Client: The target is the Chorein N-terminal domain of the lipid transfer protein VPS13 from Chaetomium thermophilum: LEGLVAGLLNRFLGMYVKNFDPKQLKWEVWNGKVRLDNLELQREALDQLKLPINVIKGHLGHLVLHIPWKTLASEQVKINIEDVFLLASPKEEAEYDEDEEARRRHRLKMEKLD

My starting design is a 91-residue minibinder: DNLIVIEIKKPELSPPFDKKKVRDFLNKLSGRDRIVIGIILKHAMKDFRKLALEELSKAEKELEGKDDEESEKKKETVKKLRERWEASGNN

Predicted starting complex, target first:
Amino acid sequence: LEGLVAGLLNRFLGMYVKNFDPKQLKWEVWNGKVRLDNLELQREALDQLKLPINVIKGHLGHLVLHIPWKTLASEQVKINIEDVFLLASPKEEAEYDEDEEARRRHRLKMEKLD
Amino acid sequence: DNLIVIEIKKPELSPPFDKKKVRDFLNKLSGRDRIVIGIILKHAMKDFRKLALEELSKAEKELEGKDDEESEKKKETVKKLRERWEASGNN
Repeated sequence: LEGLVAGLLNRFLGMYVKNFDPKQLKWEVWNGKVRLDNLELQREALDQLKLPINVIKGHLGHLVLHIPWKTLASEQVKINIEDVFLLASPKEEAEYDEDEEARRRHRLKMEKLD
Repeated sequence: DNLIVIEIKKPELSPPFDKKKVRDFLNKLSGRDRIVIGIILKHAMKDFRKLALEELSKAEKELEGKDDEESEKKKETVKKLRERWEASGNN
């Protein structure tokens, strides 16, 4: 089961984050507590989301996961995220025609997990 | 040439996420921040759910044909995790 969660996290983080060590992640998952600091978001992943801004840089200060291995079937994994930072520039008005749908749907930031 | 900075300090989340907790977090954001973060989070949660279900399917396949006691226990845990994901994100 540790391999399942490690594989999931490695694949997910690889989609959205570019500066993590897969070997360190696997070790921390096995311990049941993952802490990743100073993560950079992959700009290409954010560019695909058709945001109403041009993402220049994304940063996560701290990402902490607690994995209750003994009670995994009955307890949830907890995720704490600190200091999310996006640097962006506005799109030009002529290009800003779209995304009525974006204004209608809102969710928490990137996550997360089991 | 204007720059936009979106900064979010300490969101606390517990997956599988229910829609109320996600909405409460987004309600702390305003204007463009809510729109941007909502889009990012929607897609991240969708991708994470997809990958989680795929990894669960891999585990089920790897356990298929194994019948020792430890393997059967793992099969049950994987099944319960799949049910949890399907219940929480199935809409």

Where do they meet?

Consultant: The structures and outcomes here are all computed predictions about the interface, not measurements. Binder strands 1 and 2 pair with the target strand running from I79 to A88. Binder helix 2 covers a hydrophobic surface that includes target L8, F12, Y16, L49 and L51, and forms salt bridges with target R11. Helix 3 reaches the target loop around L72. Edits always refer to the binder, and each variant is compared with the reference, the best design so far.

Client: Is binding enhanced by the P15A and K58I variant?

Consultant: No, predicted binding is essentially unaltered. In a loop, P15 rests against target V77 and I79, whereas alanine makes a backbone hydrogen bond to V77. In helix 2, K58I removes a positive charge near target R11. That should ease repulsion, but the pose shifts and binder P11 loses its contacts with target I81. Neither edit is kept.

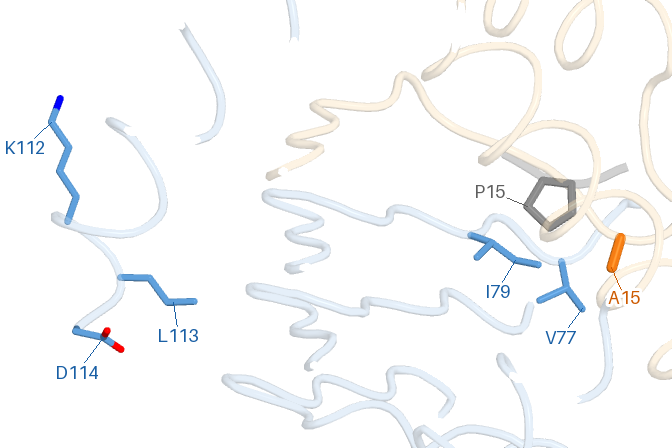
P15A with target V77 and I79, showing the old side chain in gray, the new one in orange and target residues in blue. In every panel, a dashed line is a polar contact in that particular model; the discussion ignores those that don't recur across predictions.

Client: I'm worried I37F might wreck binding. Should I be?

Consultant: No, it seems to leave modelled binding alone. I37, in helix 2, only grazes target L86, while the larger phenylalanine reaches target E100, R103 and R104. The binder shifts and strand 1 loses some packing, which may offset the gain. The reference stands.

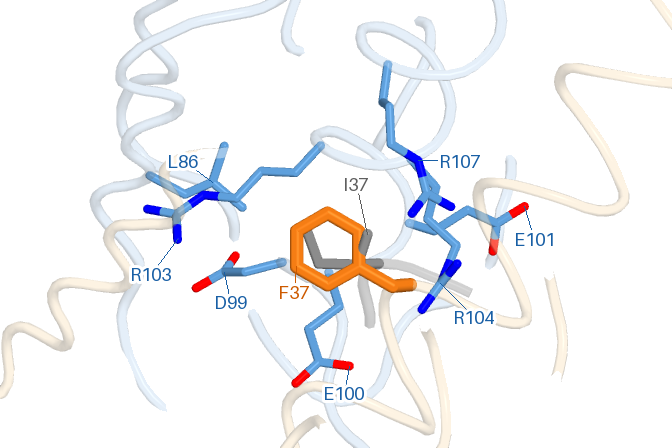
I37F with target L86, E100, R103 and R104.

Client: If S14T were adopted, would it be worth keeping?

Consultant: Not especially; predicted binding barely changes. The loop serine only skims the target, whereas threonine hydrogen-bonds to target Q76 and lies against Q76 and K78. However, the pose moves and backbone bonds to target I81 and D83 disappear, so this looks like an even trade. S14 stays.

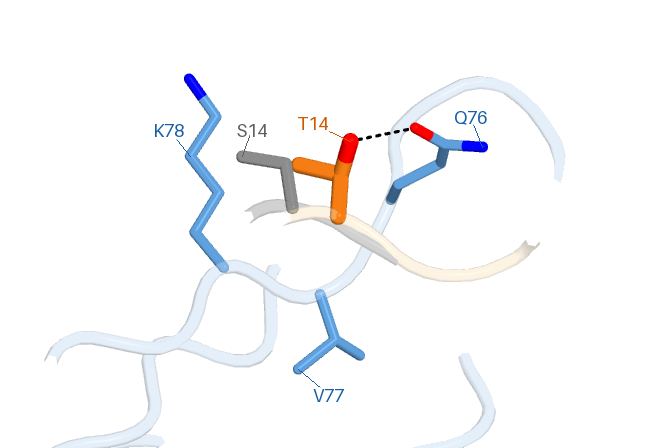
S14T with target Q76, V77 and K78.

Client: What is the net effect of adding P15V and I35W to the reference?

Consultant: No net effect is predicted. Valine keeps the loop against target I79 and makes a backbone bond to V77. In helix 2, I35 hardly reaches target P52, while tryptophan covers it along with D97 and E100. The added contact brings no evident benefit, and both edits are dropped.

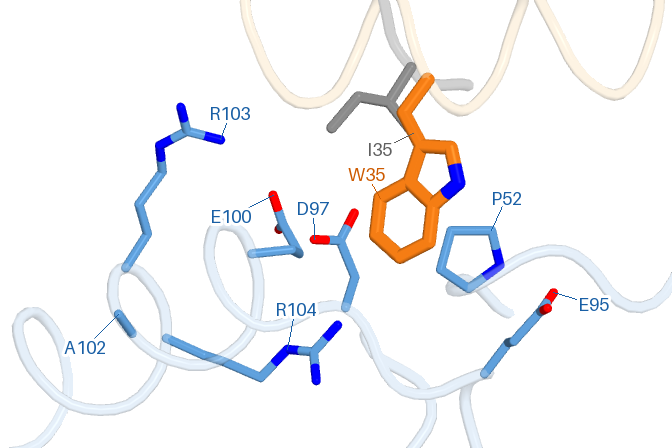
I35W with target P52, D97 and E100.

Client: Could you say whether K42E is favourable for binding?

Consultant: It is predicted to be neutral. This helix 2 lysine lightly brushes target R107 and L108, and glutamate settles against target K109 instead. A negative charge should suit those basic neighbours, but no salt bridge appears there. K42 stays.

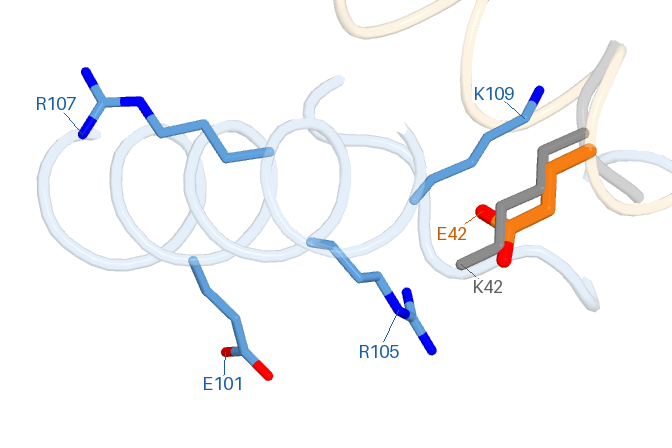
K42E with target R107 and K109.

Client: Is N2H with K9P deleterious to binding?

Consultant: No, the pair is predicted to be advantageous, and this variant becomes the reference. Histidine, in the opening loop, lies against target P90 as asparagine does. Proline, between the two strands, loses the backbone bond that K9 makes to target D83. The pose shifts, and binder E7 no longer sits near the like-charged D83. Reduced repulsion or a stiffer loop could help, but neither edit can be credited alone.

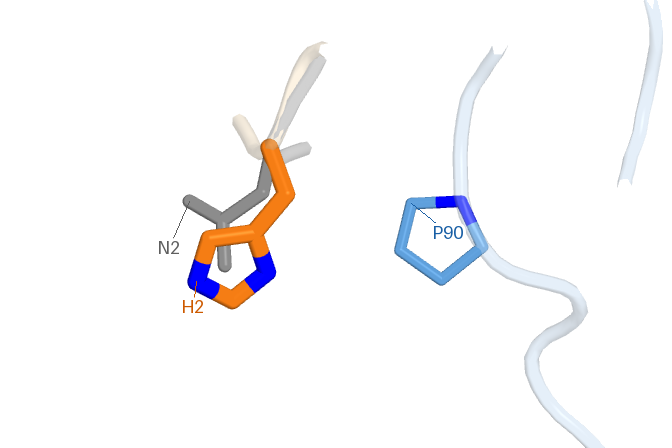
N2H with target P90.

Client: Is binding enhanced by the P11I variant?

Consultant: Yes, predicted binding is greatly enhanced, and the edit is carried forward. In the reference, this strand 2 proline only leans on target I81, whereas isoleucine forms a backbone hydrogen bond with it. The pose adjusts, with binder P9 bonding to the backbone of target D83 and binder V5 meeting target F85. Proline has no amide hydrogen to donate, so a residue that has one and favours strands probably pairs better here.

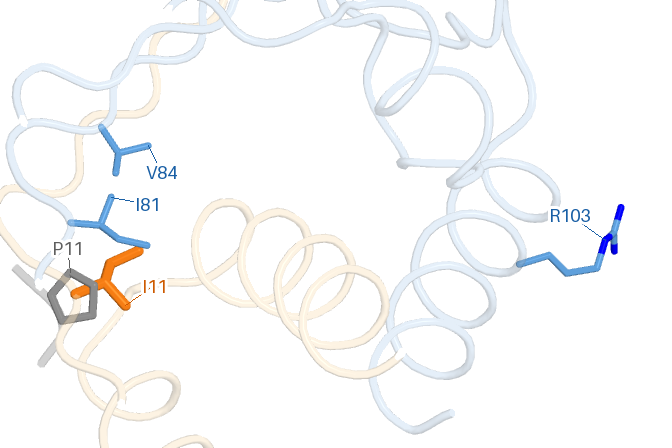
P11I with target I81 and V84.

Client: Should I worry that K80F might wreck binding?

Consultant: Yes, binding is predicted to worsen sharply, so K80 stays. Both side chains, on helix 3, make only glancing contact with target A73, so the local contacts don't explain the loss. Farther away, the binder loses packing against target F85 and L86 and its backbone bond to D83, which may reflect poorer strand pairing.

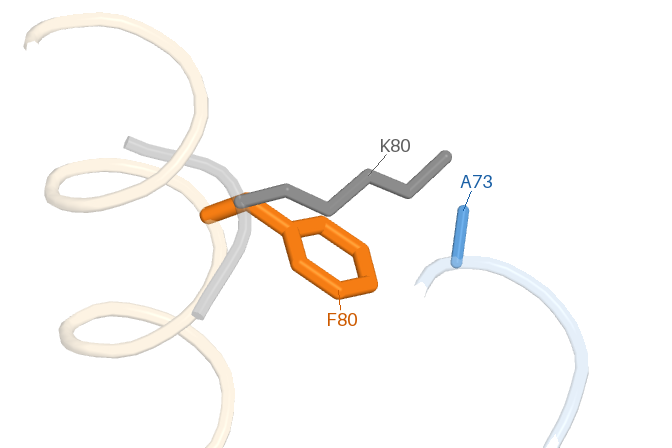
K80F with target A73.

Client: Would R34Q with A44M be worth keeping?

Consultant: Not especially; computed binding hardly moves. Both are in helix 2, where position 34 has no lasting target contact with either residue. Methionine sits against target F12 and Y16 just as alanine does, while binder V36 and I40 each lose some packing. Alanine seems sufficient for this aromatic patch, and the reference stands.

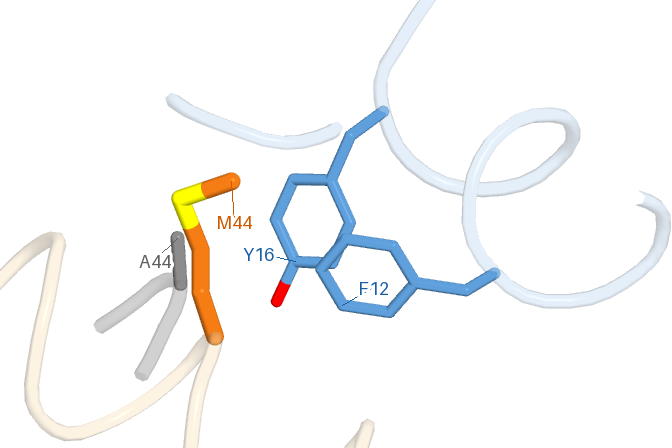
A44M with target F12 and Y16.

Client: What is the net effect of I8V with H43Q?

Consultant: The prediction shows no net change. In strand 1, valine preserves isoleucine's backbone bond and packing with target V84, as one might expect of a similar branched side chain. In helix 2, glutamine takes over histidine's contact with target L49. This variant is set aside.

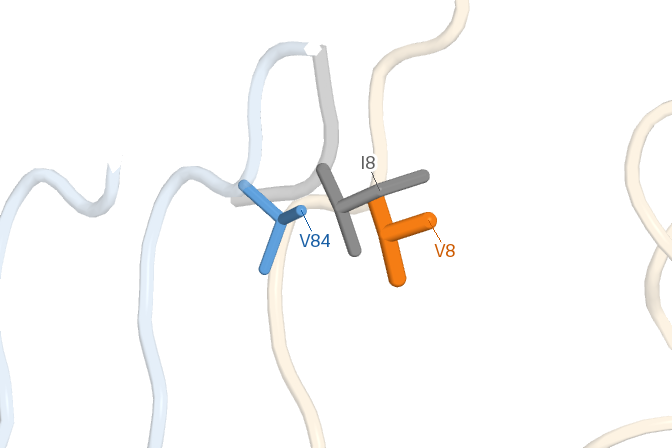
I8V with target V84.

Client: Is D1S with H43Q a favourable change?

Consultant: Yes, it is predicted to be favourable, and both edits join the reference. At the binder's N-terminus, D1 faintly contacts target E93, while serine faintly contacts S89 and P90. Glutamine again replaces histidine against target L49. Since H43Q brings no gain alongside I8V, removing a negative charge near E93 may be what helps. That is an inference, as neither edit appears alone.

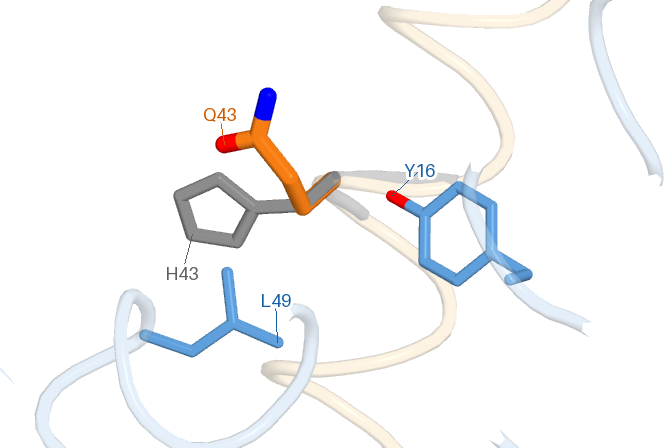
H43Q with target Y16 and L49.

Client: Is E7I with L26W deleterious?

Consultant: No, it is modelled as neutral. In strand 1, isoleucine lies against target F85, as glutamate does. In helix 1, L26 has no stable partner, while tryptophan reaches target E111. The more hydrophobic contact and the longer reach together yield no clear gain, so neither is kept.

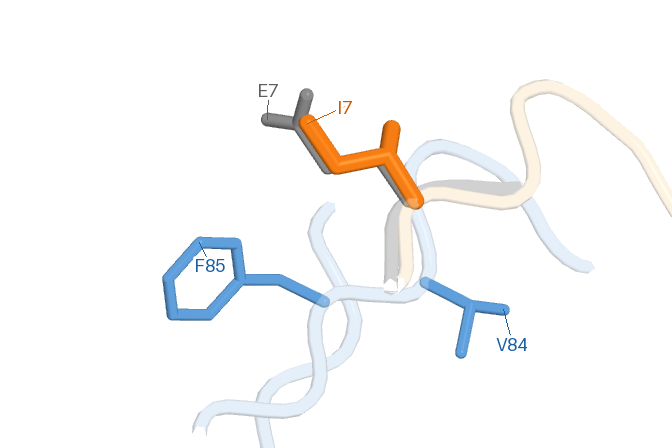
E7I with target V84 and F85.

Client: Does the I6K and R34Y variant enhance binding?

Consultant: No, predicted binding is slightly diminished, and the reference stands. In strand 1, lysine keeps the backbone bond to target L86, but its side chain meets I53 instead of L86. Binder L3 and I4 also lose packing. In helix 2, tyrosine gains a hydrogen bond to target K112, where arginine has no steady partner. A charge may suit the hydrophobic site at position 6 poorly, though the two edits can't be separated.

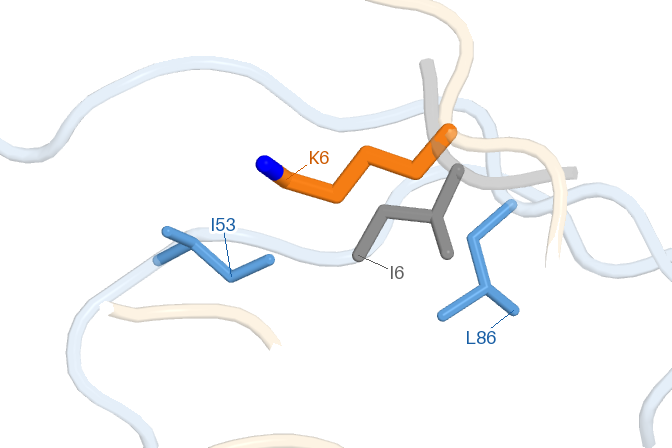
I6K with target I53 and L86.

Client: I'm worried about H2N with I11L. Should I be?

Consultant: No, predicted binding stays about level. Restoring asparagine loosens the opening loop's contact with target P90. Leucine keeps strand 2's backbone bond to target I81, with its side chain against I81 instead of V84. That fits the idea that backbone pairing matters more here than exact side-chain shape. H2 and I11 remain.

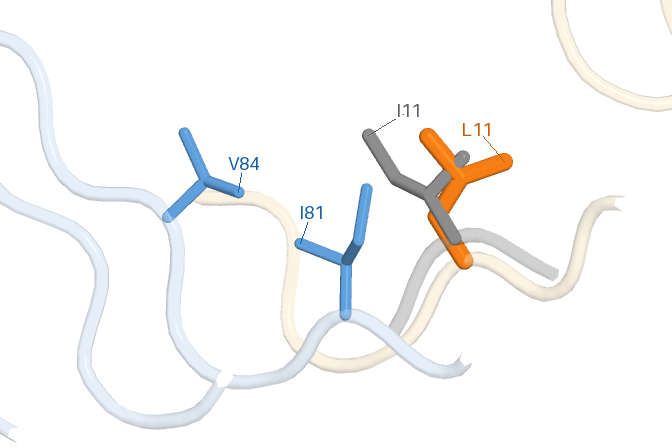
I11L with target I81 and V84.

Client: If E7K and K58I were adopted, would they be worth keeping?

Consultant: Not especially; expected binding barely changes. Lysine keeps strand 1's contact with target F85, while isoleucine in helix 2 removes the like charge near target R11 without finding a partner. Binder K10 gains a salt bridge to target E82, but P9 loses its backbone bond to target D83. These may cancel, and the reference stands.

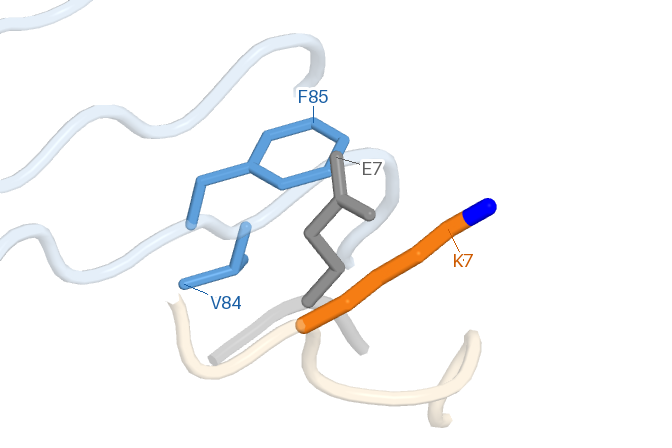
E7K with target V84 and F85.

Client: What is the net effect of I35T with G89A?

Consultant: None is predicted. Threonine, branched like isoleucine, maintains helix 2's contact with target P52. Position 89, in helix 3, has no persistent target contact either way. Neither edit is kept.

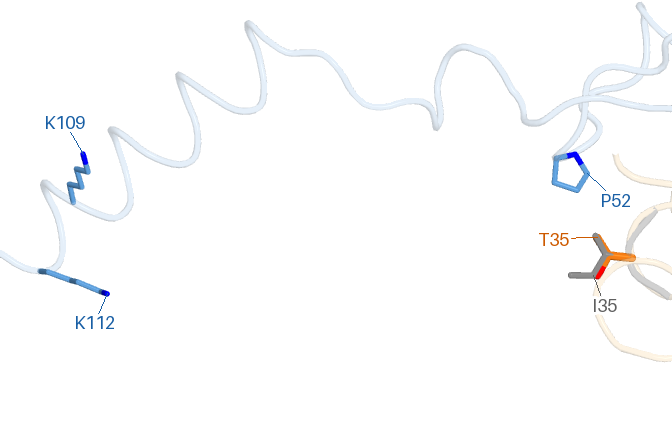
I35T with target P52, K109 and K112.

Client: Which design is best overall?

Consultant: The one carrying D1S, N2H, K9P, P11I and H43Q. Its predicted binding is far better than the starting design's, and its interface is modelled with confidence. Its sequence is: SHLIVIEIPKIELSPPFDKKKVRDFLNKLSGRDRIVIGIILKQAMKDFRKLALEELSKAEKELEGKDDEESEKKKETVKKLRERWEASGNN

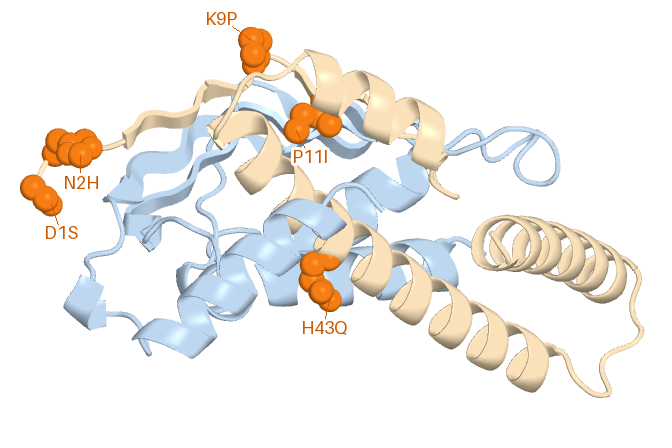
The final complex, with the target in pale blue, the binder in pale orange and side chains that differ from the start as orange spheres.

Client: What does this target want from a binder?

Consultant: The predictions favour an extended backbone paired along the target strand, with binder I4, I6, I8, P9, I11 and L13 bonding to target A88, L86, V84, D83, I81 and I79 respectively. Aliphatic side chains suit the strand positions among these. Position 11 gives the clearest lesson: isoleucine does far better than proline, and leucine appears acceptable. Proline is accommodated at loop position 9.

Along helix 2, the models place hydrophobic V36, I39 and I40 against the target's L46 to I53 region, and A44, F48, L51 and A52 against target L8, F12 and Y16. Binder D47 hydrogen-bonds to target Y16, acidic E54 and E55 pair with target R11, and R84 in helix 3 holds the backbone around target A73. Most of these positions are never varied, so their support is structural only.

The predictions argue strongly against phenylalanine at position 80, and tentatively against lysine at position 6. They show no clear reward for extra bulk at positions 26, 35, 37 or 44. They favour edits that secure the strand pairing over those that simply reach more of the target.